# Design review: an antibody Fv against a bacterial MIP18 family-like protein

The starting design is an antibody Fv of 223 residues, modelled against a bacterial MIP18 family-like domain-containing protein. The target sequence may represent just one domain of that protein.

Target: MSGLQINEAGSRTRPTRDALIEALCTVYDPEIPVNIYDLGLIYRLEVDAEGKVEVDMTLTAPACPVAGTLPHEVGRVIDAVPGVTDATIRLVWQPPWNQERMSDEAKFQLGLL

Starting design: VH: QVQLQESGPGLVKPSETLSLTCTVSGFSIEFSSRHWVRQAPGKGLEWLGVIAQSGTSYYNTPFTSRLTISVDTSKNQFSLKLSSVTAADTAVYYCARAEMQALEHWGQGTLVTVSS VL: EIVLTQSPDFQSVTPKEKVTITCRASQSVNIFLHWYQQKPDQSPKLLIKHASTLESGIPSRFSGSGSGTDFTLTINSLEAEDAATYYCQQSKSRLSTFGQGTKLEIK

Predicted structure:
């Protein structure tokens, strides 16, 4: 039985983009005290009709020693969102991350704005 | 070693403008957010405002019409002006700097008394 | 405005005891909460930044924990020099606020 979306019309169960984004906002970069969504580390976020989620993400530097743990945490928080049936997290390196990808909120927390 | 020092008049008359300068040594303030905090005698800390690296300012709500924070990077200084002061503005005034909004470095504080 | 409420307002403590001070925010501040120590006639000193990161030069007996609305400062084995007033501060909002303070005295 996939997520909250069952074969009956009474289920209102697909994850919303807003709920997925809220979950991503709970995940923090280990070196920068700003969540990974506000840092601009999420390059792609897709959800299909069955509640399967795909996330393409990057890191602030390719040699980050905790690179293996952050994608797992992303997977965990996405899996916990109501209606998610499966989550695939891919680490990507193109285009390279830079500061201009940060939200205004992240720039504020870093004292830039 | 980073040092911040407040300077300005210790006595200001009611209705006039309180003006303080924070002089910083051992670090360039260009790459910081610059904060002012005050503490009335026997009371807790009150955040007044900040000027971000970009020059954008945010002021605590009671002060939005009276407070101006400015920066002069060529002198490594930033300043506070608080207009239309009353006795309620008597406090120790602190300057502080932050990189990520935690106030890592503080001045020693200067008492400003508002009195006739 | 995000209100920070500290508990207790005052505590008399014996050296070598474990002391906890709490800070509760009126709405979530995520991890953007910082702890300061102020000794009499001195400026405040940063102890903990971003909920749990110990500032350089601060003794390891100090620690911070929490996220969202509930935060704790812990002094694991109190020393006499720790008699001070402690403040939390949130920087989640553009309009930063401080808690009302917690005064620790040595008994």
């Amino acid at each position: 039985m996939s997520g909250l979306q069952i074969n009956e019309a009474g289920s209102r169960t697909r994850p919303t983009r807003d709920a997925l984004i809220e979950a991503l906002c709970t995940v923090y970069d280990p070196e920068i005290p700003v969540n990974i969504y506000d840092l601009g580390l999420i390059y792609r976020l897709e959800v299909d009709a069955e509640g399967k989620v795909e996330v393409d993400m990057t890191l602030t530097a390719p040699a980050c020693p905790v690179a293996g743990t952050l994608p797992h945490e992303v997977g965990r928080v996405i899996d916990a969102v109501p209606g998610v049936t499966d989550a695939t997290i891919r680490l990507v390196w193109q285009p390279p991350w830079n500061q201009e990808r940060m939200s205004d909120e992240a720039k504020f927390q870093l004292g830039l704005l | 070693q980073v040092q911040l020092q407040e300077s300005g008049p210790g006595l200001v008359k009611p209705s006039e403008t309180l003006s303080l300068t924070c002089t910083v040594s051992g670090f360039s303030i260009e790459f910081s957010s610059r904060h002012w905090v005050r503490q009335a005698p026997g009371k807790g800390l009150e955040w007044l405002g900040v000027i971000a690296q970009s020059g954008t300012s945010y002021y605590n709500t009671p002060f939005t019409s009276r407070l101006t924070i400015s920066v002069d990077t060529s002198k490594n200084q930033f300043s506070l002006k608080l207009s239309s002061v009353t006795a309620a503005d008597t406090a120790v005034y602190y300057c502080a700097r932050a990189e990520m909004q935690a106030l890592e470095h503080w001045g020693q504080g200067t008492l400003v008394t508002v009195s006739s | 405005e995000i209100v920070l409420t500290q508990s207790p307002d005052f505590q008399s403590v014996t050296p070598k005891e474990k002391v906890t001070i709490t800070c509760r925010a009126s709405q979530s501040v995520n991890i953007f909460l910082h702890w300061y120590q102020q000794k009499p006639d001195q400026s405040p000193k940063l102890l903990i930044k971003h909920a749990s990161t110990l500032e350089s030069g601060i003794p390891s007996r100090f620690s911070g924990s929490g996220s969202g609305t509930d935060f704790t400062l812990t002094i694991n084995s109190l020393e006499a020099e720790d008699a001070a007033t402690y403040y939390c501060q949130q920087s989640k909002s553009r309009l930063s606020t401080f808690g009302q303070g917690t005064k620790l005295e040595i008994k």

Nothing here rests on measurement: structures and outcomes are all computed. Residues are numbered sequentially along each chain, not by an antibody scheme.

The Fv sits on the target's C-terminal helix and tail, and on the loop carrying target Tyr28 and Pro33. Heavy Ala52, Gln53 and Ser54 of CDR-H2 follow the tail from Gly111 to Leu113, and heavy Tyr58 lies against target Phe108 and Leu113. In CDR-H3, heavy Met100 touches both loop and helix, while heavy Gln101 meets the helix. Light Asn30, Ile31 and His50 face the loop, and light Phe32, Ser91 and Arg94 face the helix.

Each candidate is made from the parent, the best design so far, and compared with it.

## Light N30G

Light Asn30, in CDR-L1, hydrogen-bonds to target Tyr28. With glycine in its place, predicted binding is about the same, and the parent stays. Gly30 makes no lasting contact with the target, which suggests that the hydrogen bond contributes little.

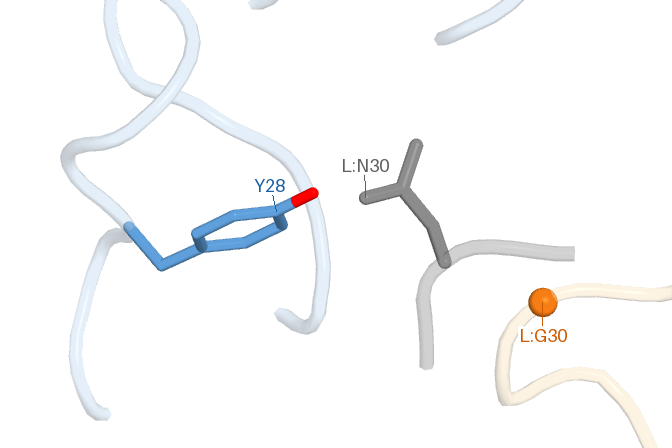
Light N30G beside target Tyr28, with the old side chain in gray, the new one in orange and the target in blue. Dashes in these pictures mark polar contacts in a single prediction; the discussion ignores those that don't recur across predictions.

## Heavy Q101V

Valine replaces heavy Gln101, which hydrogen-bonds to the backbone of target Phe108 and rests against Phe108 and Gln109. The candidate is less likely to bind, by the model, and is dropped. It cannot be placed reliably on the target, so its contacts are unknown. Valine is short, branched and nonpolar, and probably cannot reproduce glutamine's fit against the helix.

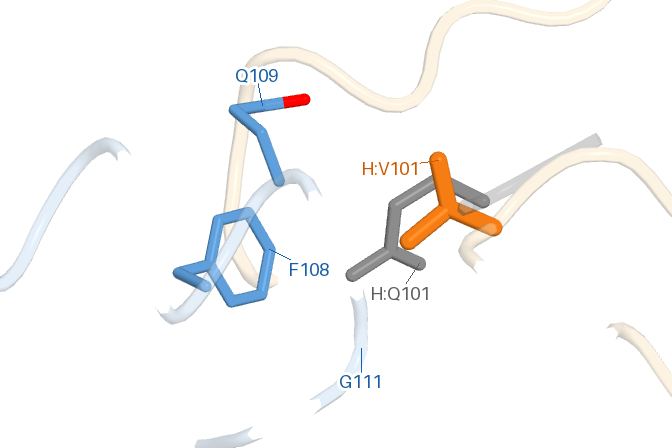
Heavy Q101V with target Phe108, Gln109 and Gly111.

## Heavy Q101Y

The same glutamine, set against target Phe108 and Gln109, now becomes tyrosine. This candidate is predicted to bind more weakly, and the parent stands. Its placement is uncertain too. Tyrosine can donate a hydrogen bond, but its rigid ring may not fit where a slender, flexible side chain does.

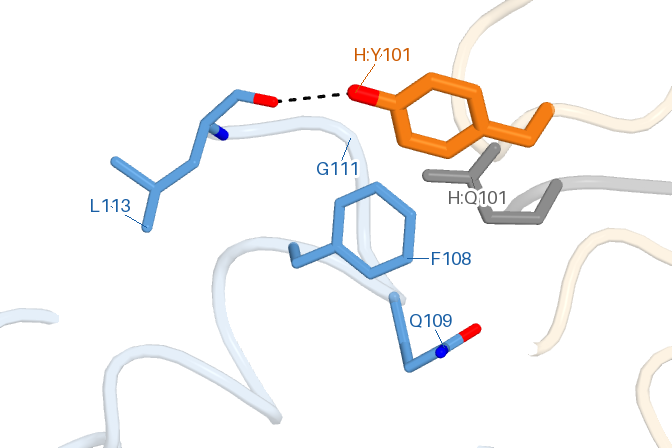
Heavy Q101Y with target Phe108, Gln109, Gly111 and Leu113.

## Heavy M100F

Heavy Met100, which lies against target Pro33 and Leu110, is changed to phenylalanine. The modelled interface improves, and M100F is carried forward. Phe100 touches the same residues, so the gain probably lies in the quality of the packing. A flat aromatic ring suits the nonpolar surfaces of proline and leucine, and has less flexibility to lose on binding than methionine.

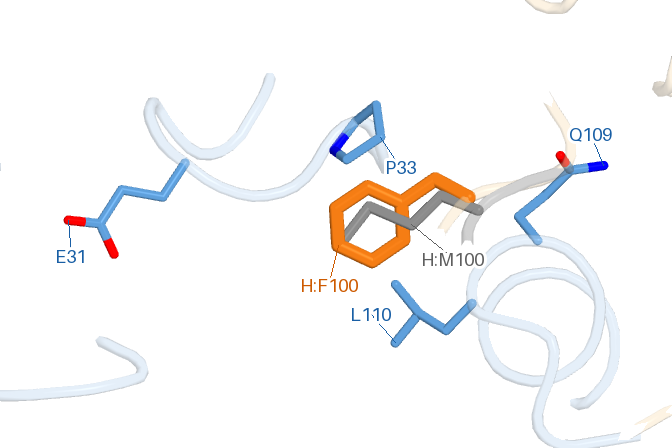
Heavy M100F with target Glu31, Pro33, Gln109 and Leu110.

## Light R94Y

Light Arg94, in CDR-L3, forms a salt bridge with target Glu105 and leans on Phe108. With tyrosine here, the candidate is far less likely to bind, by the model, and arginine stays. No dependable binding arrangement emerges. Tyrosine could in principle pack against Phe108, but it lacks arginine's charge and flexible reach, and either loss may matter.

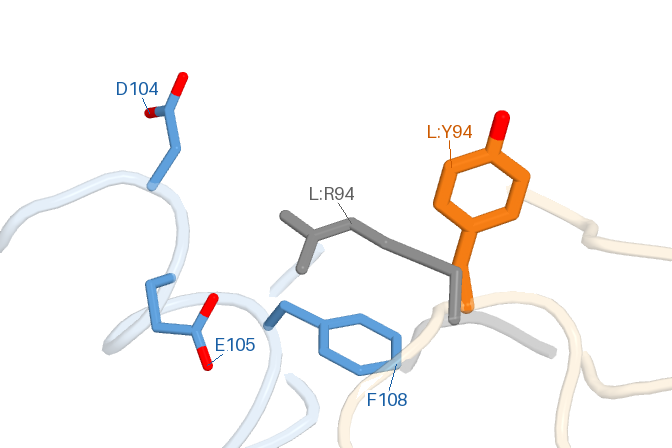
Light R94Y with target Asp104, Glu105 and Phe108.

## Heavy Q101G

Glycine removes the heavy Gln101 side chain, which bonds to the target backbone at Phe108 and also touches Gln109. Predicted binding is far weaker, so the substitution is discarded. The model finds no convincing way to seat this Fv. Lost contacts with the helix and a looser CDR-H3 are both plausible causes.

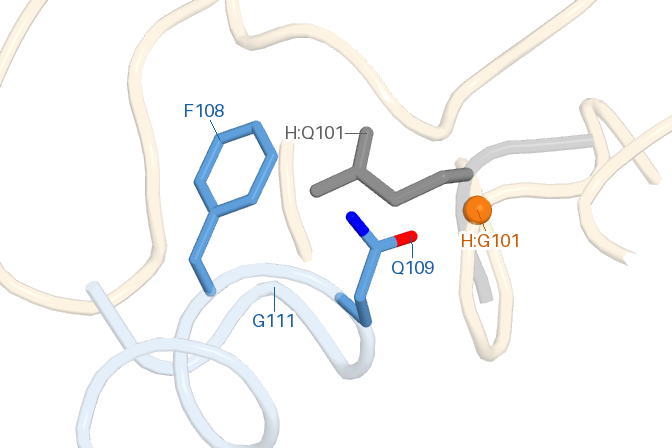
Heavy Q101G with target Phe108, Gln109 and Gly111.

## Heavy Q101I and light I31W

Isoleucine replaces heavy Gln101 at target Phe108 and Gln109, while tryptophan replaces light Ile31, which touches target Tyr28 in this parent. The modelled interface deteriorates sharply, and neither substitution is kept. The complex is too uncertain for contacts to be read. Losing glutamine is a plausible cause, given the earlier candidates, but the effect of the bulky tryptophan cannot be separated from it.

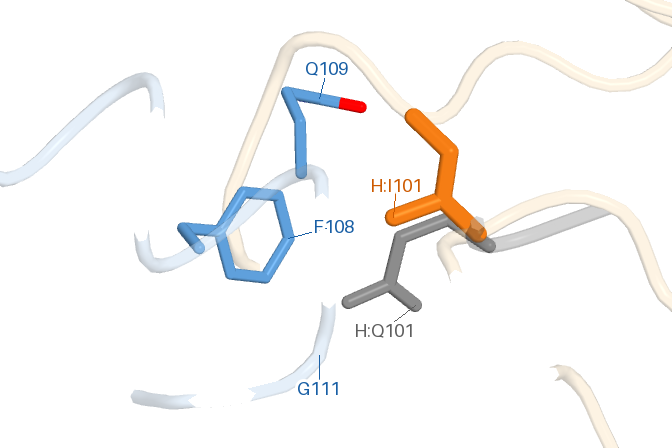
Heavy Q101I, with the candidate laid onto the parent's pose, beside target Phe108, Gln109 and Gly111.

## Heavy S54D and light F32H

Heavy Ser54, which hydrogen-bonds to the backbone of target Leu112 through both its backbone and its side chain, becomes aspartate. Light Phe32, which rests on target Gln109, becomes histidine. The candidate is predicted to bind more tightly and becomes the parent.

Heavy Asp54 keeps the backbone pairing with Leu112, gives up the side-chain bond and gains contact with target Leu113. Light His32 still lies against Gln109 and now hydrogen-bonds to it. A polar ring plausibly suits that amide better than phenylalanine does, but the substitutions arrive together and neither can take the credit alone.

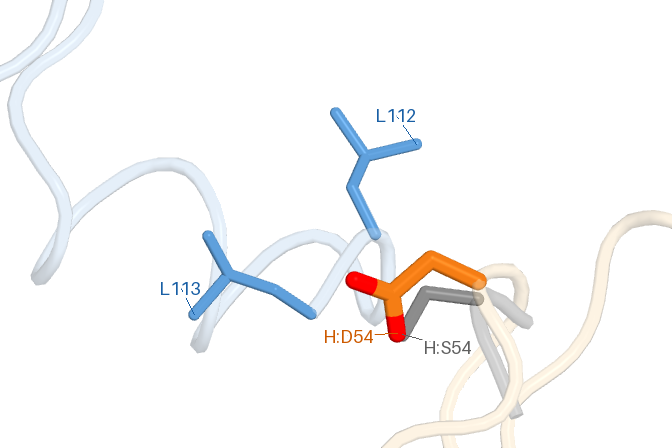
Heavy S54D with target Leu112 and Leu113.

## Light N30A

In this parent, light Asn30 only grazes target Tyr28. Changing it to alanine makes the Fv more likely to bind, by the model, and N30A is carried forward. Ala30 is just as marginal a neighbor of Tyr28, so the contacts do not explain the gain. Alanine may favor a useful loop shape that glycine does not, although glycine was tried in a different parent.

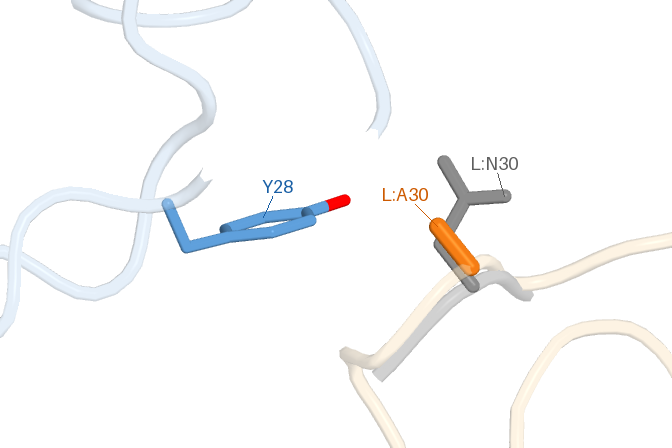
Light N30A beside target Tyr28.

## Heavy E30S

Serine replaces heavy Glu30, a CDR-H1 residue with no consistent target contact. The modelled interface holds level, and the parent is retained. Serine does not engage the target either, so the charge here seems to matter little.

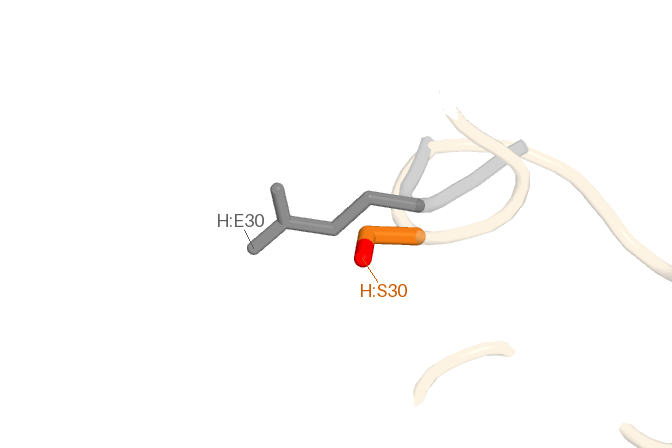
Heavy E30S, with no target residue near enough to draw.

## Light H32V

Light His32, which packs against and hydrogen-bonds to target Gln109, becomes valine. The candidate is predicted to bind more weakly, and histidine stays. Val32 still touches Gln109 but cannot form the hydrogen bond, and neighboring light Ile31 loses its contact with target Pro33. Histidine therefore seems both to pair with Gln109 and to help position CDR-L1.

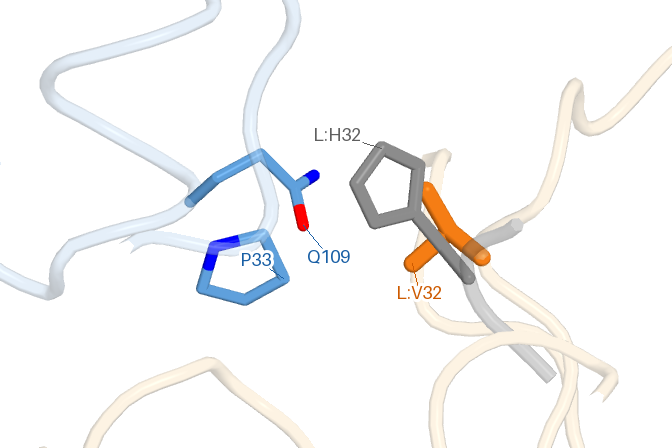
Light H32V with target Pro33 and Gln109.

## Heavy S57T

Heavy Ser57 lies in CDR-H2 but has no stable hold on the target. Threonine leaves predicted binding essentially unchanged and is not adopted. It gains no contact, so its extra methyl group apparently finds nothing useful to pack against.

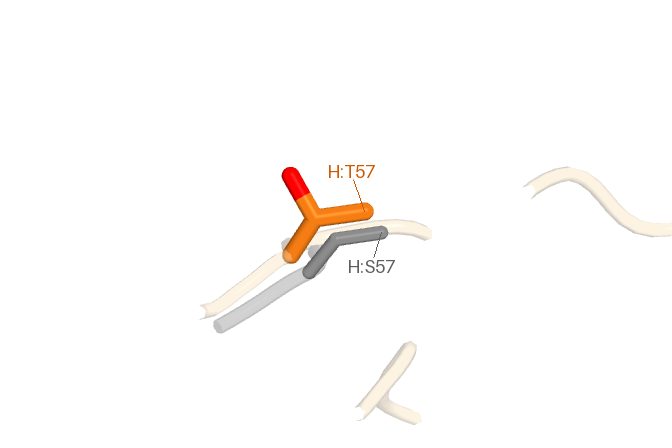
Heavy S57T, with no target residue in drawing range.

## Heavy E104D

Heavy Glu104, a CDR-H3 residue without a regular partner on the target, is shortened to aspartate. The candidate is about as likely to bind, by the model, and the parent stays. Heavy Asp104 preserves the charge and also remains unengaged, which probably explains the neutral result.

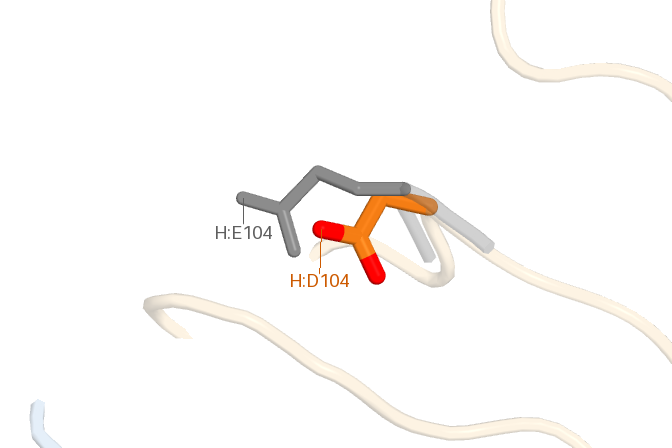
Heavy E104D, with no target residue close enough to show.

## Heavy E104D and light S52T

Heavy E104D is now paired with threonine in place of light Ser52, in CDR-L2. Neither original residue makes lasting contact with the target. The modelled interface is much the same, and neither substitution is kept. Both are conservative, and neither adds a contact.

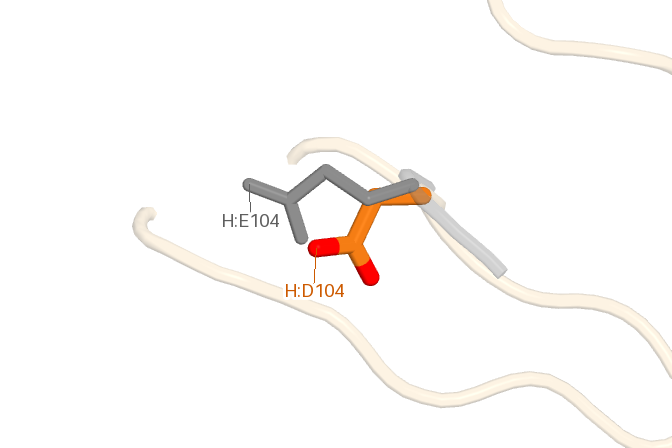
Heavy E104D from the paired candidate, with no target residue near enough to draw.

## Light S52T

Light Ser52, outside the contact surface, is changed to threonine on its own. Predicted binding again stays level, and the parent remains. Thr52 picks up no interaction with the target, in agreement with the paired candidate.

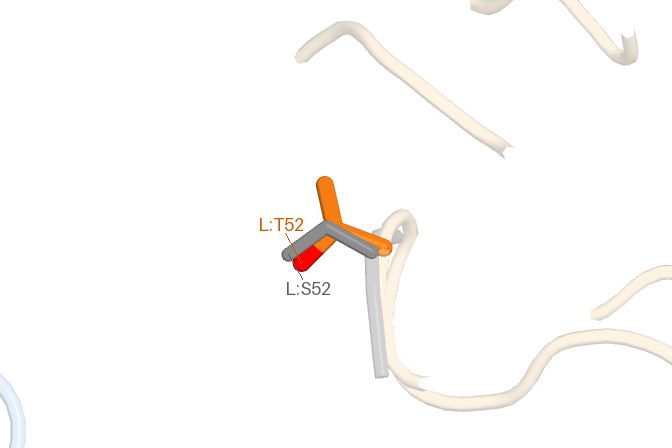
Light S52T, with no target residue in drawing range.

## Heavy Q101W

Tryptophan replaces heavy Gln101, which still bonds to the backbone of target Phe108 and lies against Phe108 and Gln109. The candidate is predicted to bind far more weakly and is rejected. Yet Trp101 makes that same backbone bond and touches the same residues, so the contacts do not account for the loss. Its bulk may strain the loop or the surrounding interface. Taken with the other substitutions here, this suggests that glutamine's size and shape matter along with its ability to hydrogen-bond.

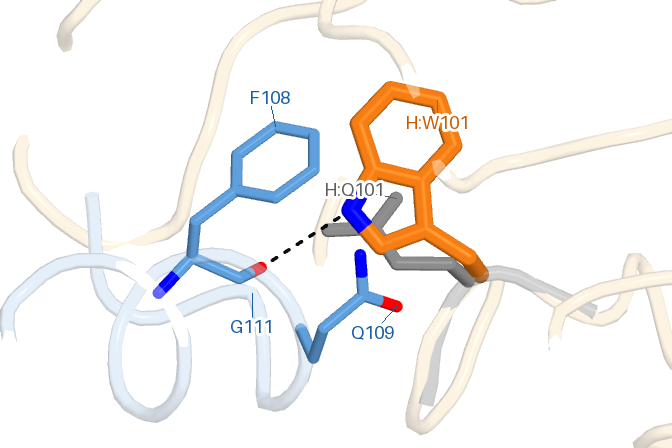
Heavy Q101W with target Phe108, Gln109 and Gly111.

## Heavy E99A and heavy F100M

Alanine replaces heavy Glu99, which brushes target Gln109, Leu110 and Gly111, and heavy Phe100, against target Pro33 and Leu110, reverts to methionine. The modelled interface deteriorates, and the parent stands. Ala99 has no persistent contact, while Met100 keeps phenylalanine's partners. The result agrees with the earlier gain from M100F, but the contribution of E99A is unresolved.

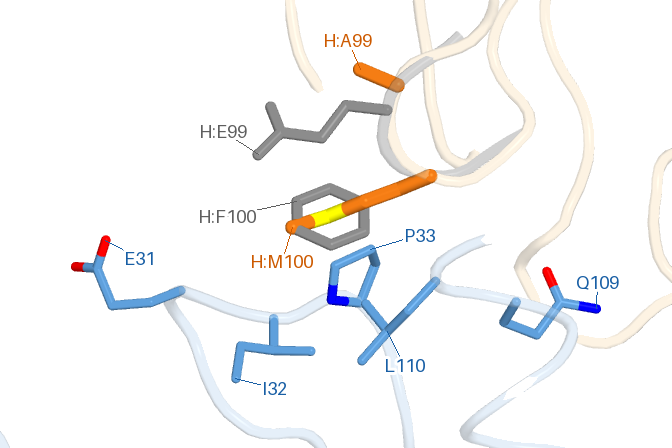
Heavy F100M and E99A with target Glu31, Ile32, Pro33, Gln109 and Leu110.

## Heavy S57T and light S52T

Heavy Ser57 and light Ser52, neither in regular contact with the target, both become threonine. By the model, the likelihood of binding hardly moves, and the parent is kept. Neither threonine engages the target, as when each is tried alone.

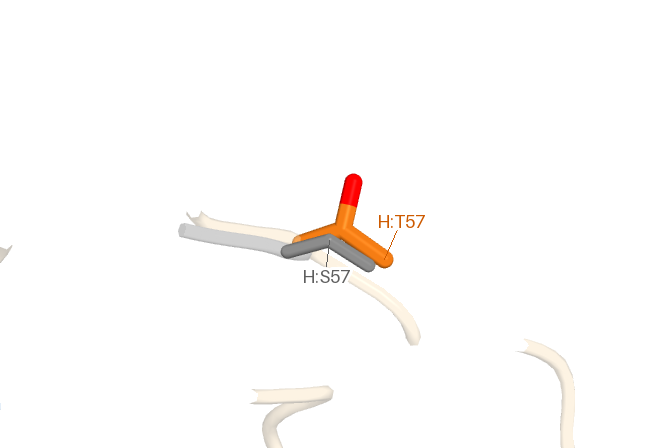
Heavy S57T from the paired candidate, with no target residue close enough to show.

## The resulting design: heavy S54D and M100F, light N30A and F32H

The best design carries these four substitutions. It is far more likely to bind than the starting design, by the model, and its interface is predicted with confidence.

Final design: VH: QVQLQESGPGLVKPSETLSLTCTVSGFSIEFSSRHWVRQAPGKGLEWLGVIAQDGTSYYNTPFTSRLTISVDTSKNQFSLKLSSVTAADTAVYYCARAEFQALEHWGQGTLVTVSS VL: EIVLTQSPDFQSVTPKEKVTITCRASQSVAIHLHWYQQKPDQSPKLLIKHASTLESGIPSRFSGSGSGTDFTLTINSLEAEDAATYYCQQSKSRLSTFGQGTKLEIK

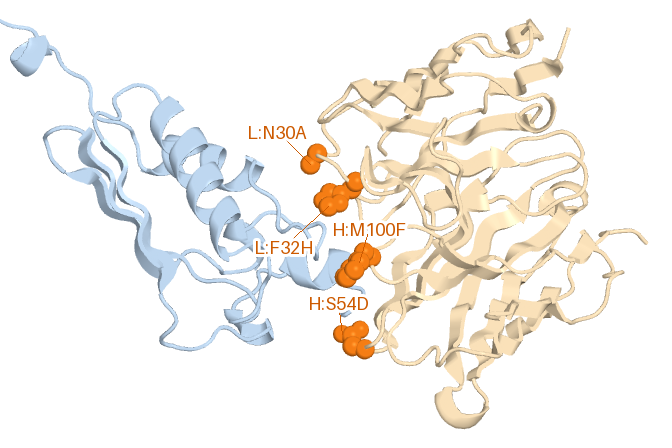
The whole final complex, with the target in pale blue, the binder in pale orange and the side chains that differ from the start as orange spheres.

## What this target wants from a binder

The predictions favor a close, partly polar fit around target Phe108 and Gln109. Glutamine is preferred at heavy 101, where smaller and larger replacements alike fare worse. Histidine at light 32 and the backbone of light Ser91 supply hydrogen bonds to Gln109. Heavy Tyr58 and light Arg94 cover Phe108. Arginine is strongly favored over tyrosine at light 94, although its salt bridge to target Glu105 is absent from the final model, so charge may not be the whole reason.

At target Pro33 and Leu110, the predictions favor an aromatic ring at heavy 100, with light Ile31 and His50 also touching Pro33. Alanine is favored over asparagine at light 30, on the rim. Along the tail, heavy Gln53 and Asp54 pair backbone to backbone with target Gly111 and Leu112, while heavy Ala52, Asp54 and Tyr58 pack against Leu113.

Substitutions away from the contact surface, at heavy 30, 57 and 104 and light 52, offer no predicted gain. The changes to avoid, by the model, are replacing heavy Gln101, even with a residue that reproduces its contacts, putting tyrosine at light 94, and trading light His32 for a small nonpolar side chain such as valine.